Side-chain swaps in a minibinder against HPr

The target is the bacterial phosphocarrier protein HPr.

Target sequence: MVEAKVILQNPTGLHARPASIFVTQAAKFKSDIFIVKDGKEVNAKSILNILAIGAKKGDEITLKIAGEDEKEALDTLVKLLEGLNE

Starting binder sequence: QNLSKDEISTILIKLIKEAVRKGFKNNPEAVQLIIEADDLIYYKDDYEKAQKILKEIYKILNQ

Every structure and every shift in binding described here comes from computation, with nothing measured in the lab.

1. The first design combines I34M and Y43W, and it ranks far lower than the starting binder, which remains the parent sequence. Both positions lie on the binder's second helix, where Ile34 rests against target Leu48, and Tyr43 hydrogen-bonds to target Thr12 while touching target His15, Ala16 and Arg17. With both swaps, the binder cannot be placed reliably on HPr, so there are no new contacts to show which is responsible.

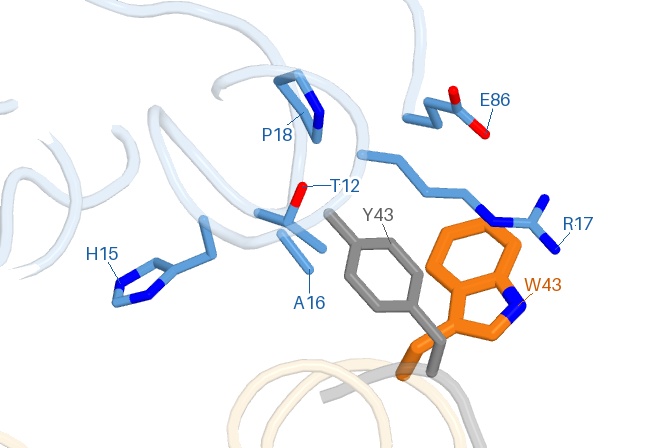
Y43W beside target Thr12, His15 and Arg17, with the old side chain in gray, the new one in orange and target residues in blue. Here and below, any dashes link polar atoms that lie close in one sampled model; a bond that most other predictions lack is treated as absent in the text.

2. Pairing K25V with Y43E leaves the rank about level, and neither swap is kept. Binder position 25, in a loop, only grazes the target as lysine or valine. Glu43 gives up the tyrosine's contacts and sits near the similarly negative target Glu86, while binder Asp39 loses its salt bridge to target Arg17. Binder Asp38 gains contact with target Leu51, but the contacts do not explain why the losses cost so little.

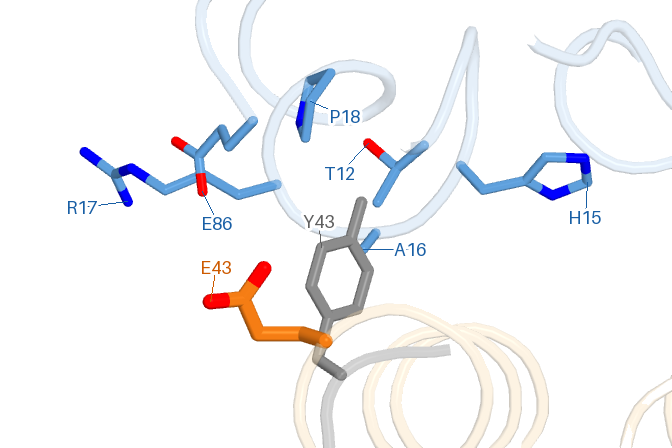
Y43E with target Thr12, His15, Arg17 and Glu86.

3. With Y42N, the design ranks lower than the parent sequence. Tyr42, on the binder's second helix, leans against target His15. Asparagine keeps that contact and adds a hydrogen bond to the histidine, but a small amide is probably a poor substitute for the broad surface of an aromatic ring.

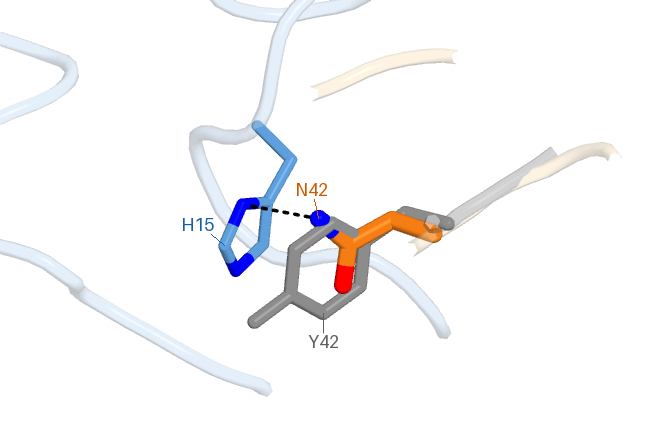
Y42N next to target His15.

4. Y42R, at the same position, ranks far lower, so tyrosine stays. Arginine also touches and hydrogen-bonds to target His15, but binder Tyr43 loses contact with that histidine and binder Ile16 with target Leu48. A flexible, positive side chain seems to suit this spot less well than a ring, even with an added hydrogen bond.

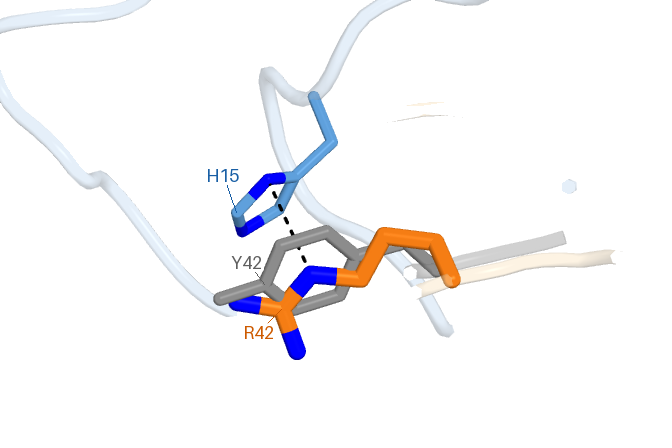
Y42R next to target His15.

5. The swap V31I makes little difference to the rank and is set aside. Valine and isoleucine both meet target Leu48 from the binder's second helix, and elsewhere binder Tyr43 slips away from target His15. The extra carbon appears to add little to a hydrophobic contact that valine already makes.

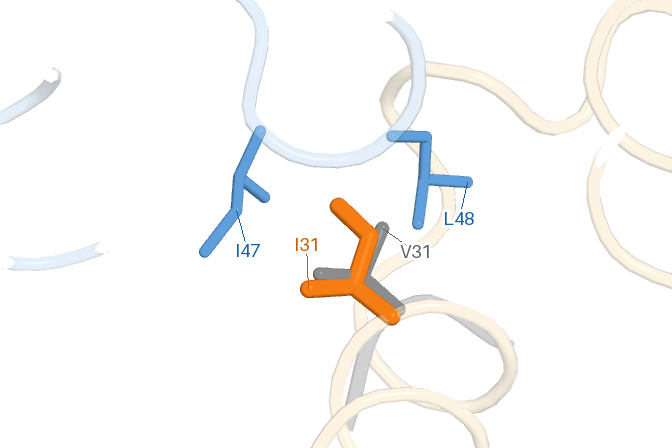
V31I near target Ile47 and Leu48.

6. K17R ranks higher, and this design becomes the parent sequence. On the binder's first helix, Lys17 only brushes target Ala52, whereas arginine settles against it and hydrogen-bonds to its backbone. Arginine's flat guanidinium group is a good donor to backbone oxygens, which plausibly outweighs the lost contact between binder Ile16 and target Leu48.

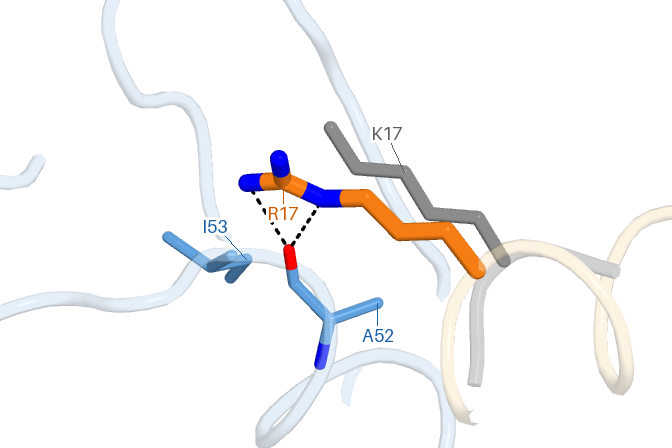
K17R beside target Ala52 and Ile53.

7. Next comes I35V, which ranks higher and joins K17R in the parent sequence. Like isoleucine, valine touches target Ile47 from the binder's second helix, and binder Tyr43 now gains contact with target Ala16. The shorter side chain may let the helix sit more snugly while preserving the hydrophobic pairing.

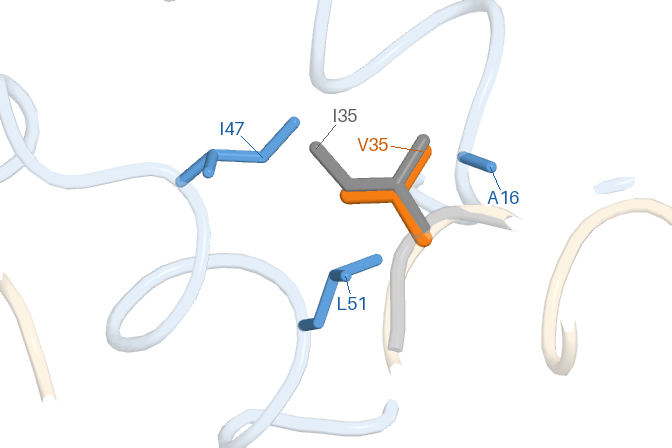
I35V among target Ala16, Ile47 and Leu51.

8. Together, K25R and V35M rank lower, and both are dropped. In the binder's loop, Lys25 lies against target Leu48 in the parent sequence, while arginine meets target Ser46 instead. Met35 keeps target Ile47 and reaches target Ala16, which binder Tyr43 no longer touches. The long methionine might be crowding the tyrosine out, although the effects of the two swaps cannot be separated.

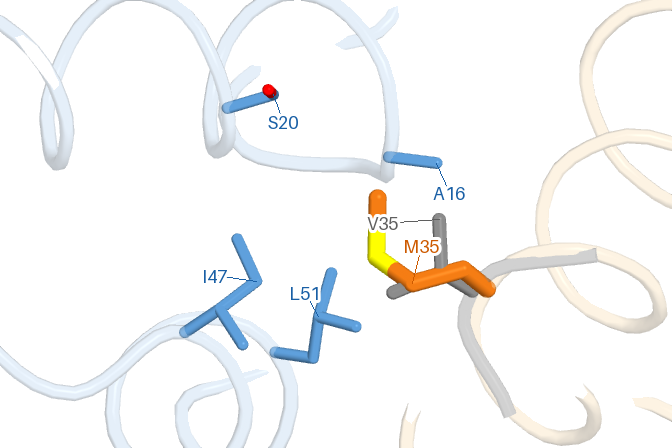
V35M among target Ala16, Ser20, Ile47 and Leu51.

9. V31I, now made alongside binder Arg17 and Val35, ranks about even with the parent sequence and is not adopted. Either side chain at position 31 contacts target Leu48, though with isoleucine, binder Val35 parts from target Ile47. A tie in two backgrounds suggests that this position accepts either branched hydrophobic residue.

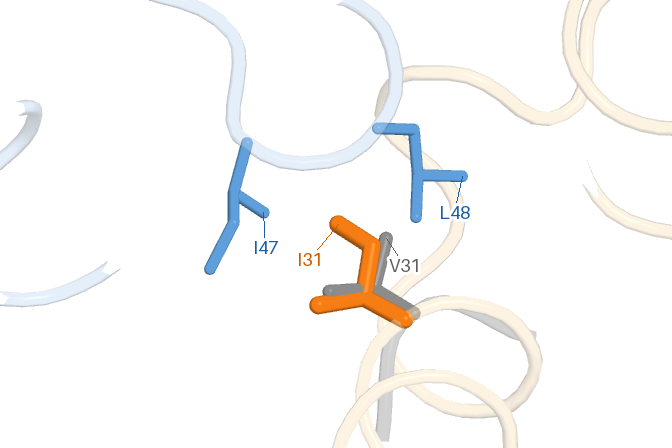
V31I with target Ile47 and Leu48.

10. The D39Q design ranks far lower and is discarded. Asp39, on the binder's second helix, forms a salt bridge with target Arg17, whereas neutral glutamine merely skims target Ala16. Binder Tyr43 also loses its hydrogen bond to target Thr12, and binder Ile13 and Arg17 lose their close fit with target Ala52. The charge pair may therefore help position both helices.

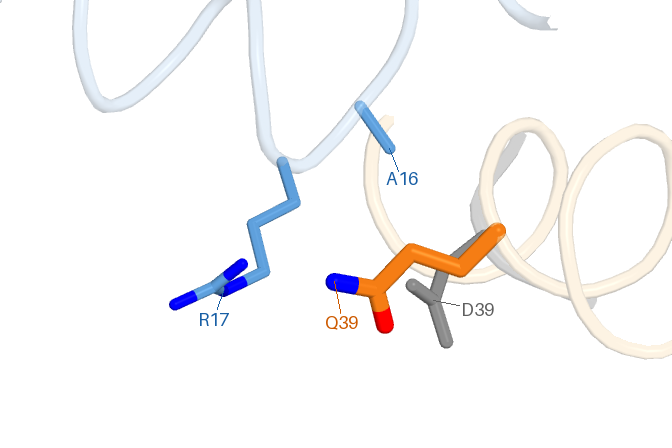
D39Q facing target Ala16 and Arg17.

11. R17L places the design far lower, so the binder keeps its arginine. Leucine removes a positive charge from the neighborhood of target Lys40, which might seem helpful. However, its side chain cannot hydrogen-bond to the backbone of target Ala52 and hardly reaches that residue, which binder Ile13 also leaves. Arginine's reach and hydrogen bonding apparently matter more than the nearby like charge.

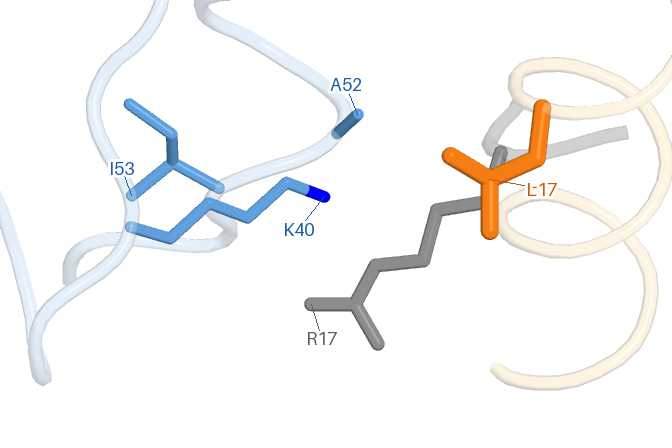
R17L near target Lys40, Ala52 and Ile53.

12. A19L ranks far lower and is not carried forward. Ala19, on the binder's first helix, makes only glancing contact with target Leu48, and leucine finds no lasting partner on HPr. Binder Ile16 regains target Leu48, but binder Val20 loses it, and binder Ile13 and Arg17 no longer nestle against target Ala52. The added bulk may shift the helix without supplying useful surface.

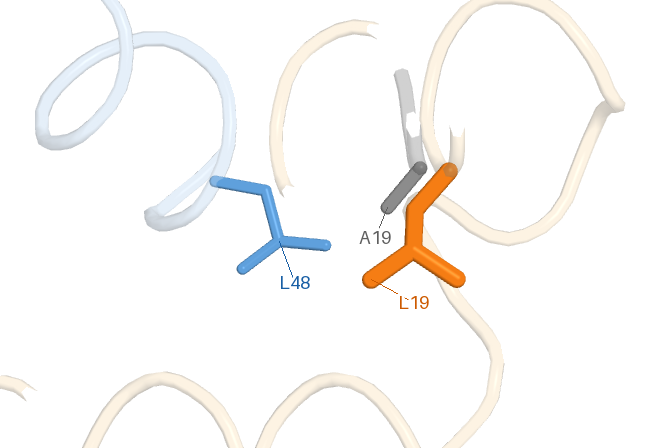
A19L near target Leu48.

13. With D38N, the design falls far lower in rank, and the parent sequence stands. From the binder's second helix, Asp38 fits against target His15 and Ala16, hydrogen-bonding to the histidine and to the alanine's backbone. The asparagine version yields no trustworthy model of the complex. Since the two side chains are almost the same size, the likely cause is the lost charge or the replacement of an acceptor oxygen with a donor group.

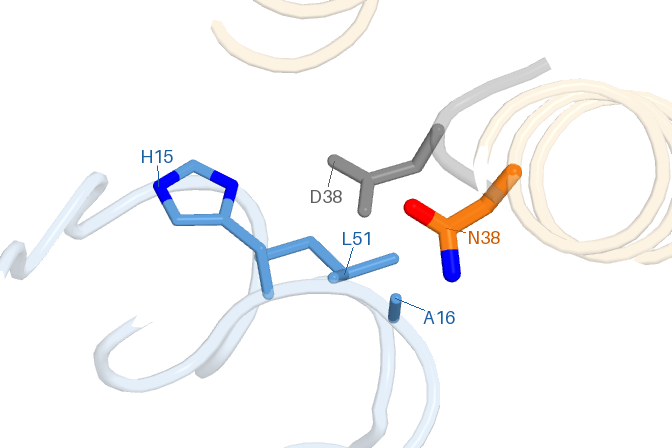
D38N beside target His15, Ala16 and Leu51.

14. I34V ranks far lower, so isoleucine is retained. Valine still touches target Leu48, and binder Ile16 regains that residue, while binder Arg17 loses its close fit with target Ala52. These changes do not fully explain so large a drop, though valine may fill the space less completely. The same trimming helps at neighboring position 35, so size preferences can be very local.

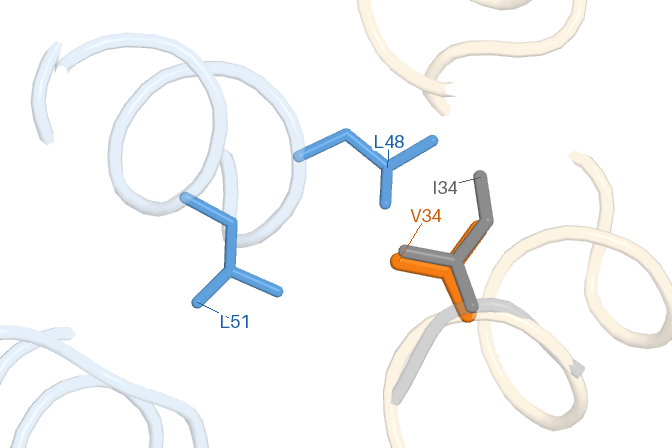
I34V beside target Leu48 and Leu51.

15. Made on its own, Y43W ranks far lower than the parent sequence and is rejected. Tyrosine's hydrogen bond to target Thr12 disappears, along with its contacts to target Thr12, His15, Ala16 and Arg17, and tryptophan lies against target Glu86 instead. The double ring is probably too large for the tyrosine's site. This could also account for the first design, leaving the effect of I34M unknown.

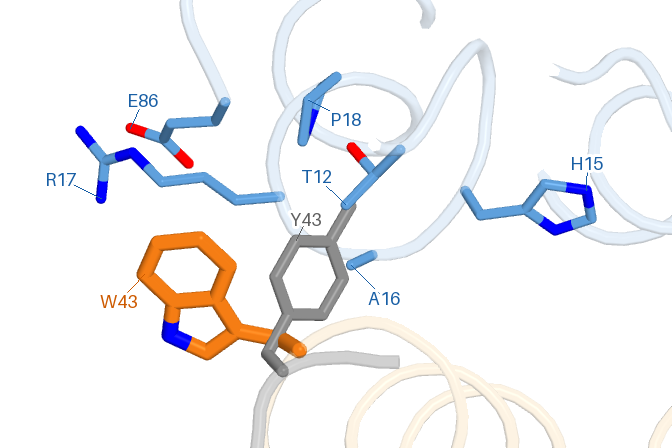
Y43W with target Thr12, His15, Arg17 and Glu86.

16. The combination of K25A and Y43F ranks higher, and both swaps enter the parent sequence. Phe43 lacks the hydroxyl that bonds to target Thr12, yet it still touches target Thr12, His15, Ala16 and Arg17 and extends to target Pro18 and Glu86. In the loop, Ala25 trades lysine's contact with target Leu48 for faint ones with target Ser46, Leu48 and Asn49, while binder Val20 gains target Asn49. The benefit could come from a better-seated ring, a less bulky loop or both.

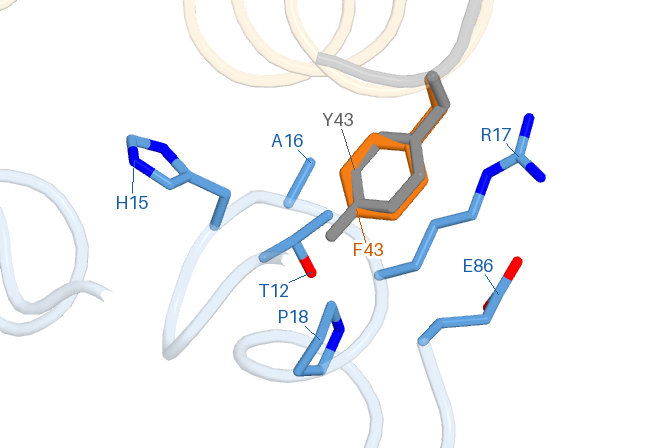
Y43F among target Thr12, His15, Ala16, Arg17, Pro18 and Glu86.

17. Y42R, this time next to binder Phe43, ranks far lower and is not kept. Arginine touches target His15 as tyrosine does, now without its earlier hydrogen bond, and Phe43 loses target His15 and Ala16. Arginine disturbs the adjacent ring in both backgrounds, which suggests that it fits this part of the interface poorly.

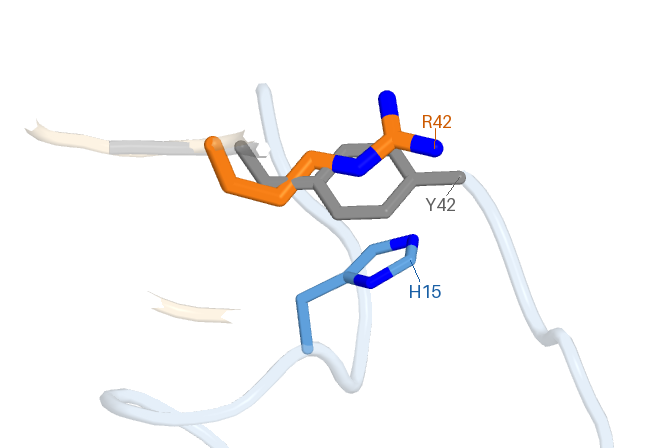
Y42R beside target His15.

The best design overall is design 16, which carries K17R, K25A, I35V and Y43F. It ranks far higher than the starting binder in predicted binding, and its interface is modelled with confidence.

Final binder sequence: QNLSKDEISTILIKLIREAVRKGFANNPEAVQLIVEADDLIYFKDDYEKAQKILKEIYKILNQ

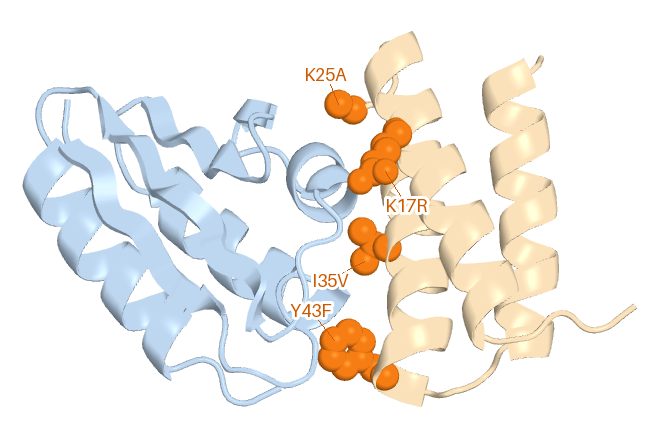
The final complex, with HPr in pale blue, the binder in pale orange and the side chains that differ from the start as orange spheres.

Against this target, the predictions favor a binder with acidic anchors and aromatic rings on its second helix. Asp38 hydrogen-bonds to target His15 and the backbone of target Ala16, while Asp39 pairs with target Arg17. Beside them, position 42 does best as tyrosine against target His15. Position 43 suits a single aromatic ring spanning target Thr12 and His15 through Pro18. That preference is less certain, because phenylalanine appears only together with K25A, and glutamate paired with K25V ties with tyrosine.

Around target Ile47, Leu48, Leu51 and Ala52, the predictions favor hydrophobic side chains of well-matched size: isoleucine at binder position 34, valine at 35 and either at 31. Binder Ile13, Ile16 and Val20 complete this surface, though no swap tests them. Binder position 17 does best as arginine, which in the final model hydrogen-bonds to the backbone of target Ala52 and Ile53.

The swaps to avoid, by these predictions, are neutral amides at binder positions 38 and 39, asparagine or arginine at 42, tryptophan at 43, leucine at 17 or 19, and valine at 34.